Designing a minibinder for an archaeal transcription initiation factor

The target is a transcription initiation factor IIB family protein from Pyrobaculum sp.

Target sequence: MHGRERRLVKIGGEIRRVKGCTGLPQSVAEEAEALVKKYFDVVGGFPAEVVAVAVLWTAAKAAGAPRPLEDFLKCSKAEERRVRRVAWRLKEVMRLGRRPSVEDYVKTLAARVNLPASIVKAAVELLERNRRVLAGKNPWVSAAVALWLASFKKLGPLSSRPPRLFQAWRR

Starting binder: SPAEEFERVNNAIMSLLEEQGDLFDREGIEALAEDIEEYLREIEERLPSMPPERRRRAEEMVRAGYEFLRRLRERL

Co-folded model of the target and the binder:
């Protein structure tokens, strides 16, 4: 069984358990499972109990029946701060109305650090040039590396030698 | 100075990692640290061939980079 499929099964189980405990409609649970599948690159690496609460809370709000996060946390061992972080990231990506691009991940992180647009653009270019190596890797990590390298290159006494991204992942 | 500006960027990125650390798995952080270290080592190899002014600035930047790397590894 592939790691993604195993993670989806585990998260799905947590979704159904929390849905049962909270009394949410089946349609909300179905939407929560759809959110996990659609945004797996965003949420799939977090603990299943955290993801389940985050996507159920988000789905209930989207269905026009928002409930306090506390109602979900009573049904889970998930830590509130972690749930809020995952829900926030999910909300930011969802505003795009499409599948996230490398640019979207970079911009989401960069907005919190007030980086110049030139650094953001350079980071996006680094990610796009290395798309093959980055396929299937954690996009938040990829974006952080790209922002760091772009900043070093802009501010430093740089050669034209291209950065070597994600060497540890090439094997 | 360029090194001070880079340190501010590093602090901002580190703050992101701390605040949103659950988005960054351990394997991802390890890969980040290894890539940064390899890049810094490549720059260090070129230091002797740089003009003195450029070399001094590069040394400051590399020092800031190793401090960032140290902070990353503390999270592991």
């Amino acid at each position: 069984m592939h790691g993604r499929e195993r993670r989806l099964v585990k998260i799905g189980g947590e979704i159904r358990r929390v849905k049962g405990c909270t009394g949410l409609p089946q349609s909300v649970a179905e939407e929560a499972e759809a959110l996990v599948k659609k945004y797996f690159d965003v949420v799939g690496g977090f603990p299943a109990e955290v993801v389940a609460v985050a996507v159920l809370w988000t789905a209930a709000k989207a269905a026009g029946a928002p409930r306090p996060l506390e109602d979900f946390l009573k049904c889970s061992k998930a830590e509130e701060r972690r749930v809020r972080r995952v829900a926030w990231r999910l909300k930011e990506v969802m505003r795009l109305g499409r599948r996230p691009s490398v640019e979207d991940y970079v911009k989401t992180l960069a907005a919190r650090v007030n980086l110049p647009a030139s650094i953001v653009k350079a980071a996006v270019e680094l990610l796009e040039r290395n798309r093959r190596v980055l396929a299937g890797k954690n996009p938040w990590v990829s974006a952080a590396v790209a922002l760091w390298l772009a900043s070093f290159k802009k501010l430093g006494p740089l050669s034209s030698r291209p950065p070597r991204l994600f060497q540890a992942w090439r094997r | 100075s360029p090194a001070e500006e880079f340190e501010r960027v590093n602090n901002a990125i580190m703050s992101l990692l701390e605040e949103q650390g659950d988005l960054f798995d351990r394997e991802g952080i390890e890969a980040l640290a290894e890539d940064i270290e390899e890049y810094l080592r490549e720059i260090e190899e070129r230091l002797p061939s740089m003009p003195p002014e450029r070399r001094r600035r590069a040394e400051e930047m590399v020092r800031a980079g190793y401090e960032f790397l140290r902070r990353l590894r503390e999270r592991l």

All structures and binding effects described here are computed predictions, not experimental measurements.

1. Problem: Binder leucine 16, in the first helix, lies against target Leu109 and Arg112. What does changing it to methionine do? Solution: The substitution is predicted to be harmless but brings no gain, and is not kept. Methionine loses Arg112 but retains Leu109, probably filling much the same hydrophobic role.

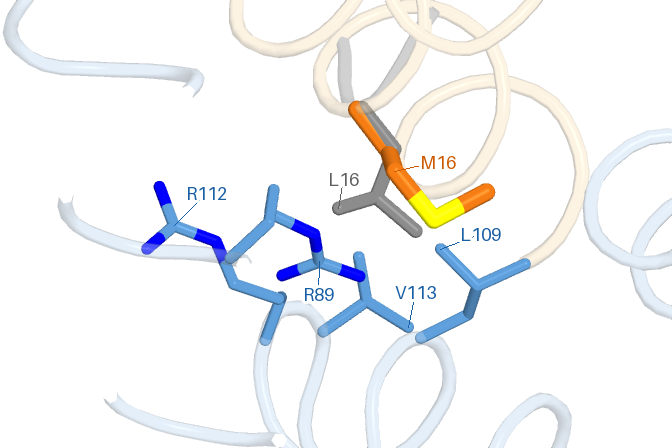
Binder leucine 16 (gray) to methionine (orange), with target Arg89, Leu109, Arg112 and Val113 (blue). In every panel, a dashed line is a polar contact in that particular model; only those that persist from model to model count as bonds in the text.

2. Problem: Binder methionine 61, in the third helix, touches target Phe152, Leu155 and Gly156. How does isoleucine compare? Solution: It is predicted to be harmful and is dropped. Of those contacts only Leu155 remains, and the binder shifts, suggesting that the branched side chain lacks methionine's reach.

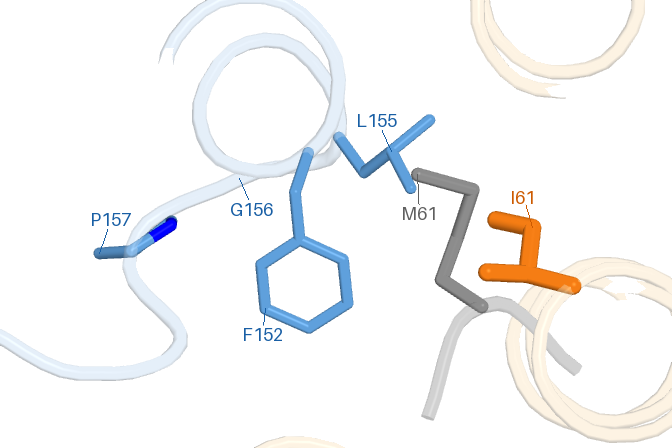
Methionine 61 to isoleucine, with target Phe152, Leu155, Gly156 and Pro157.

3. Problem: Binder phenylalanine 24, in the loop after the first helix, rests on target Trp140 and Val141. What if it becomes proline? Solution: This variant is predicted to be harmful and is set aside. It cannot be placed reliably on the target; losing the aromatic ring or constraining the loop may be responsible.

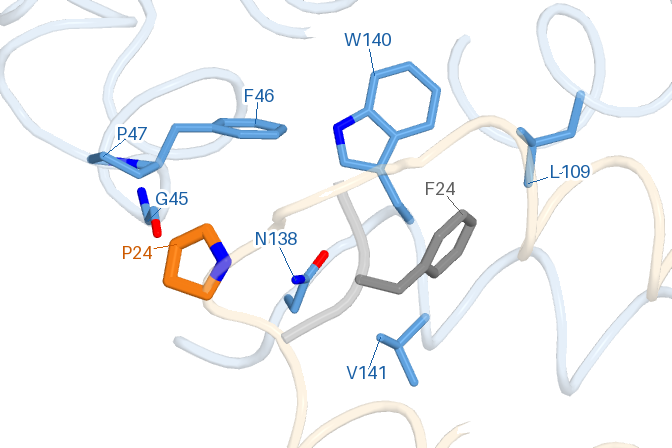
Phenylalanine 24 to proline, overlaid on the earlier pose, with target Asn138, Trp140 and Val141.

4. Problem: Binder aspartate 35, in the second helix, touches target Leu165 and Phe166 and hydrogen-bonds to the Gln167 backbone. What does histidine do here? Solution: Predicted to be helpful, it is carried forward. Histidine meets target Val145, Phe166 and Trp169, a nonpolar patch that probably suits a ring better than a negative charge.

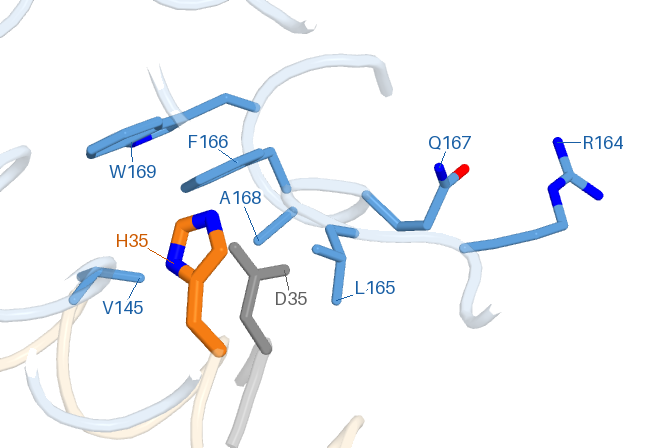
Aspartate 35 to histidine, with target Val145, Leu165, Phe166 and Trp169.

5. Problem: Binder Asn10 hydrogen-bonds to target Trp148, and binder Phe24 touches Trp140, Val141 and Ala144. Binder Leu32 meets target Val145, and binder Leu40 meets Trp148 and Phe152. What follows from asparagine 10 to glutamine, phenylalanine 24 to tyrosine, leucine 32 to isoleucine and leucine 40 to methionine? Solution: The set is predicted to be very harmful and is discarded. The binder shifts, its Tyr24 moves to target Gly45 and Phe46, and its Met40 misses Trp148. Weakened packing on both tryptophans may explain this, though no substitution is isolated.

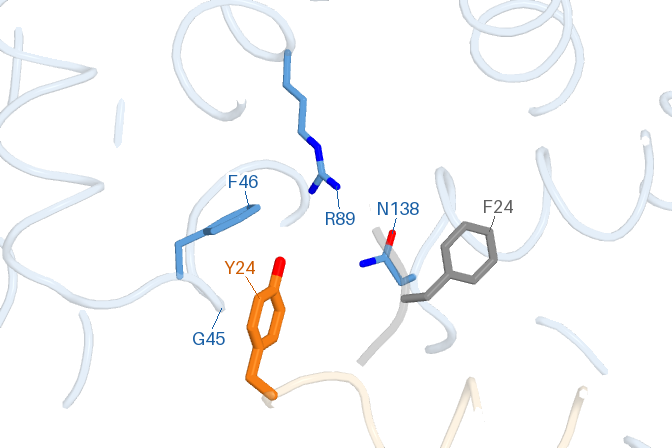
Phenylalanine 24 to tyrosine, with the old binder overlaid on the new pose, beside target Gly45 and Phe46.

6. Problem: Binder Gln20 grazes target Arg112, while binder Leu32 and Ile36 touch Val145 and Trp148, respectively. What about glutamine 20 to histidine, leucine 32 to phenylalanine and isoleucine 36 to alanine? Solution: Together they are predicted to be helpful, and join His35 in the best design so far. In a shifted pose, binder Phe32 spans target Ala144, Val145 and Trp148, Ala36 keeps its contact, and His20 has no stable partner. The small alanine may make room for the ring one turn away.

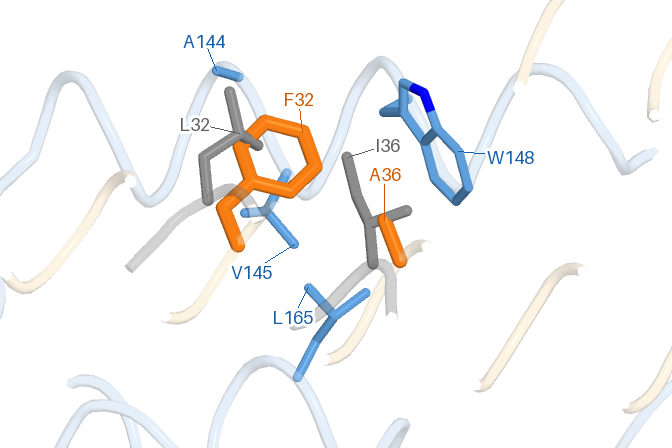
Leucine 32 to phenylalanine and isoleucine 36 to alanine, with target Ala144, Val145 and Trp148.

7. Problem: Binder Val9 touches target Leu115 and Leu147. In the binder's loop, Asp22 pairs with target Arg85 and Asp25 hydrogen-bonds to target Asn138. How do valine 9 to proline, aspartate 22 to serine and aspartate 25 to isoleucine fare? Solution: They are predicted to be very harmful and are dropped. No reliable placement emerges. Proline may disrupt the first helix, while the loop loses two interacting carboxylates.

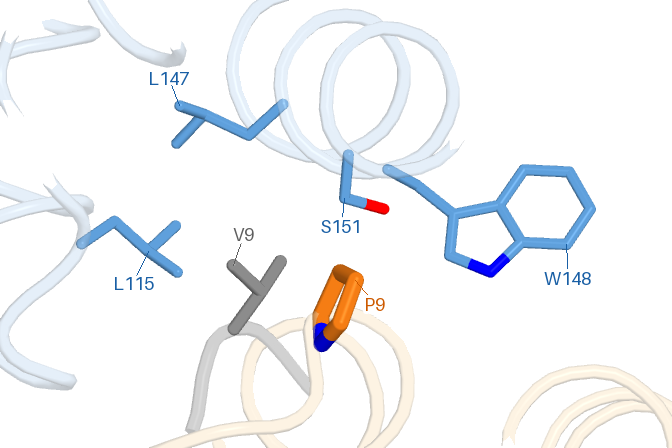
Valine 9 to proline, with target Leu115, Leu147, Trp148 and Ser151.

8. Problem: Binder Ile13 touches target Ala144, Asp25 bonds to target Asn138, Leu40 meets target Trp148 and Phe152, and Arg46 brushes target Leu158. What comes of isoleucine 13 to valine, aspartate 25 to glutamate, leucine 40 to serine and arginine 46 to histidine? Solution: The variant, predicted to be very harmful, is rejected. Its pose is uncertain, so contacts offer no explanation, but a small polar serine facing two aromatic rings is one plausible cause.

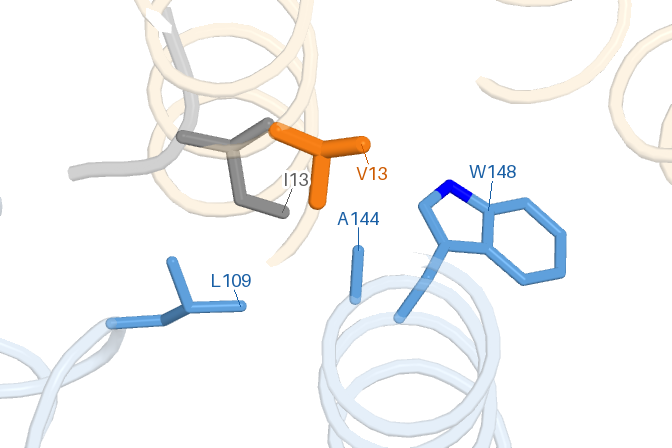
Isoleucine 13 to valine, with target Leu109, Ala144 and Trp148.

9. Problem: Binder Ser15 hydrogen-bonds to target Arg112, Tyr39 covers target Trp148, Leu149 and Phe152, and Arg57 touches target Leu155. What happens with serine 15 to asparagine, tyrosine 39 to proline and arginine 57 to isoleucine? Solution: The combination is predicted to be harmless, about level with the best design so far, and is not adopted. The Arg112 bond and position 39's Phe152 contact disappear, and Ile57 only grazes its partner. New interactions, including a salt bridge from binder Asp22 to target Arg84, may offset these losses and proline's usual cost in a helix.

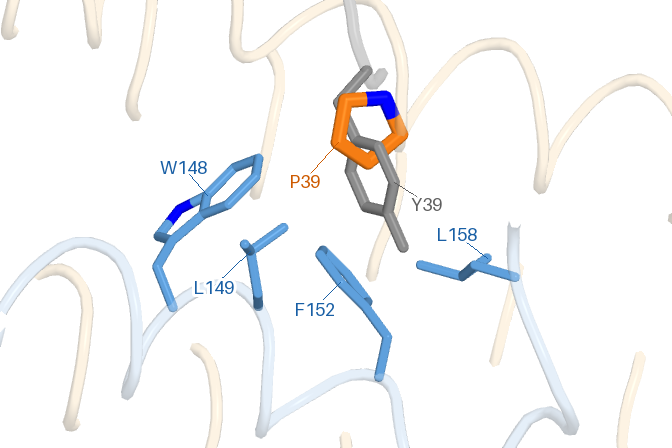
Tyrosine 39 to proline, with target Trp148, Leu149 and Phe152.

10. Problem: Binder Leu16 now touches target Leu109, Arg112 and Trp140. What does leucine 16 to methionine do in this setting? Solution: Again it is predicted to be harmless, with no clear gain, so leucine stays. Methionine keeps these partners and reaches target Trp88, an extra contact that apparently adds little.

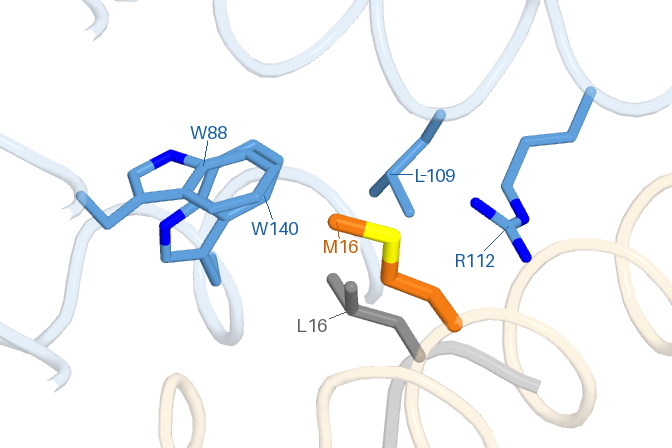
Leucine 16 to methionine, with target Trp88, Leu109, Arg112 and Trp140.

11. Problem: Binder Phe32, Tyr39 and Leu40 surround target Trp148. The first also touches target Ala144 and Val145, the second Leu149 and Phe152, and the third Phe152. What about phenylalanine 32 to tyrosine, tyrosine 39 to phenylalanine and leucine 40 to phenylalanine? Solution: These are predicted to be harmful and are not kept. Binder Tyr32 leaves target Ala144 and reaches Leu165, Ala168 and Trp169, perhaps because its hydroxyl fits poorly in the original nonpolar site. Binder Phe39 loses Leu149, while Phe40 keeps leucine's partners.

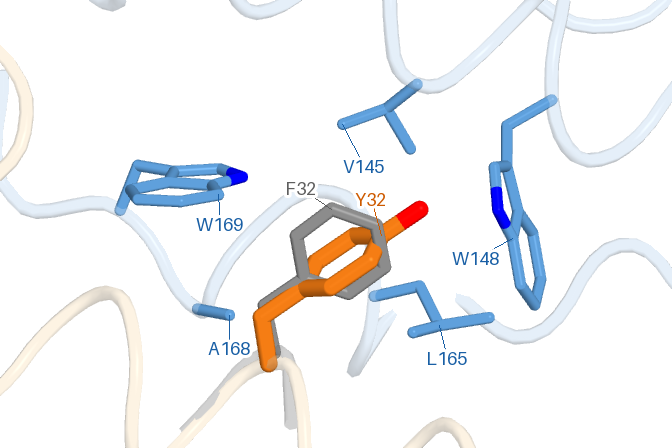
Phenylalanine 32 to tyrosine, with the old binder overlaid on the new pose, beside target Val145, Trp148 and Trp169.

12. Problem: Binder Val9 touches target Leu115 and Leu147, Phe32 spans target Ala144, Val145 and Trp148, and Ala36 meets that same tryptophan. How do valine 9 to methionine, phenylalanine 32 to leucine and alanine 36 to leucine compare? Solution: Predicted to be very harmful, they are discarded. Binder Met9 trades target Leu147 for Pro116, Ile119 and Ser151, Leu32 retains only target Val145, and Leu36 adds target Leu149. Undoing the large-and-small pairing at 32 and 36 probably contributes.

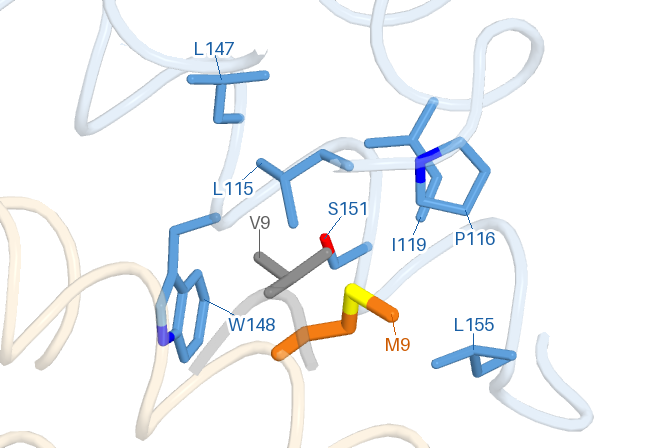
Valine 9 to methionine, with target Leu115, Pro116, Ile119, Leu147 and Ser151.

13. Problem: Binder Leu16 touches target Leu109, Arg112 and Trp140, and binder Gly28 skims Val141 and Trp169. Binder Ala36 and Arg57 meet target Trp148 and Leu155, respectively. What follows from leucine 16 to phenylalanine, glycine 28 to serine, alanine 36 to valine and arginine 57 to glutamate? Solution: This set is predicted to be harmful and is dropped. Positions 16 and 36 keep their partners, Ser28 rests on target Val141, and Glu57 moves to target Pro157. The binder shifts, possibly from added bulk, but the cause is unclear.

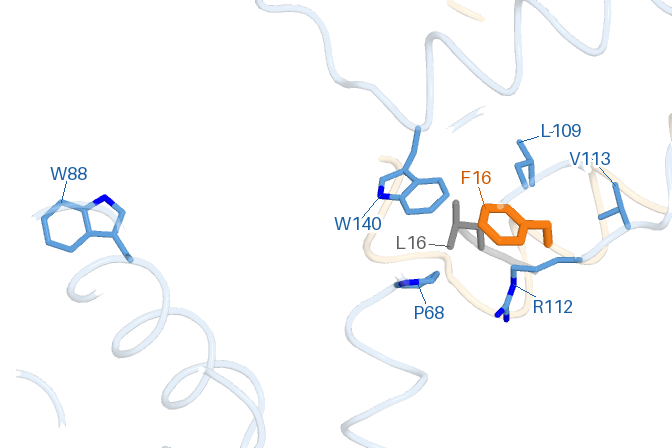
Leucine 16 to phenylalanine, with target Leu109, Arg112 and Trp140.

14. Problem: Binder Arg8 touches target Val113 and hydrogen-bonds to its backbone, while binder Leu16 meets Leu109, Arg112 and Trp140. Binder Arg46 and Ala58 graze target Leu158 and Leu155, respectively. What about arginine 8 to lysine, leucine 16 to glutamate, arginine 46 to isoleucine and alanine 58 to leucine? Solution: The variant is predicted to be harmful and is set aside. Lys8 loses the backbone bond, Ile46 remains peripheral, and Leu58 settles against target Leu155. Glu16 forms salt bridges with target Arg89 and Arg112 but loses Trp140; these may not repay placing a charge beside nonpolar residues.

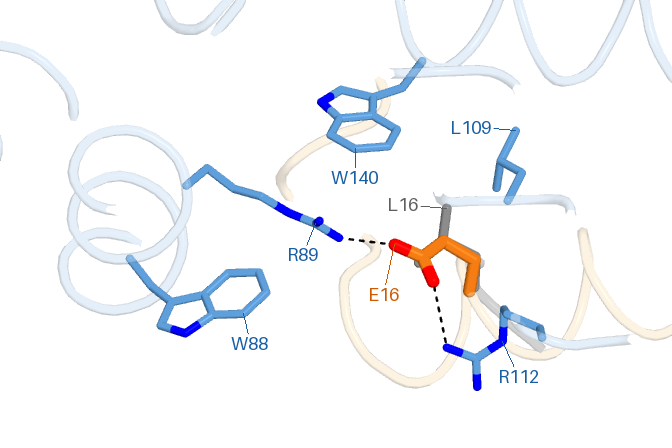
Leucine 16 to glutamate, with target Arg89, Leu109, Arg112 and Trp140.

15. Problem: Binder Glu5 touches target Pro116 and Ile119, and binder Leu16 meets Leu109, Arg112 and Trp140. Ala64 and Arg75, in the binder's third helix, have no consistent target partners. What comes of glutamate 5 to aspartate, leucine 16 to methionine, alanine 64 to leucine and arginine 75 to glutamate? Solution: The combination is predicted to be helpful and is kept. Contacts are unchanged and do not explain the gain. Since Met16 alone is neutral, the other substitutions probably contribute, perhaps through the binder's own packing or charge.

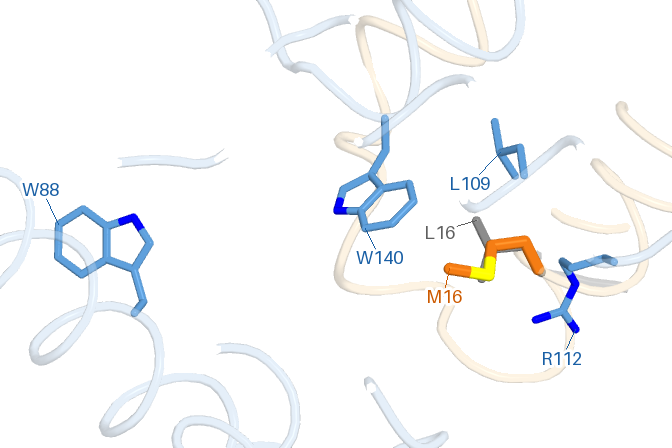
Leucine 16 to methionine, with target Trp88, Leu109, Arg112 and Trp140.

The best design overall, predicted to be far better than the start, carries Asp5, Met16, His20, Phe32, His35, Ala36, Leu64 and Glu75.

Final binder: SPAEDFERVNNAIMSMLEEHGDLFDREGIEAFAEHAEEYLREIEERLPSMPPERRRRAEEMVRLGYEFLRRLREEL

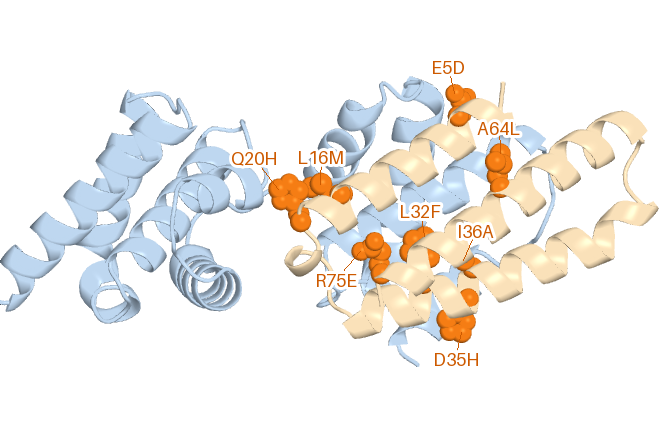
The final complex, with the target pale blue, the binder pale orange and substituted side chains as orange spheres.

The predictions favor a hydrophobic face around target Trp148 and Phe152, built from binder Phe6, Ile13, Phe32, Ala36, Tyr39, Leu40 and a long, flexible Met61, with Asn10 supplying a hydrogen bond. They prefer phenylalanine at 32 paired with alanine at 36, and histidine over aspartate at 35. Near target Trp140, they favor phenylalanine at binder position 24 and leucine or methionine at 16. Binder Glu19, Glu38 and Glu42 add modelled salt bridges to target Arg112, Arg164 and Arg161, respectively, though no variant tests them.

The predictions disfavor proline at 24 and isoleucine at 61. Less certainly, because these appear only in combinations, they argue against proline or methionine at 9, glutamate or phenylalanine at 16, tyrosine at 24 or 32, added bulk at 36, and replacing leucine at 40.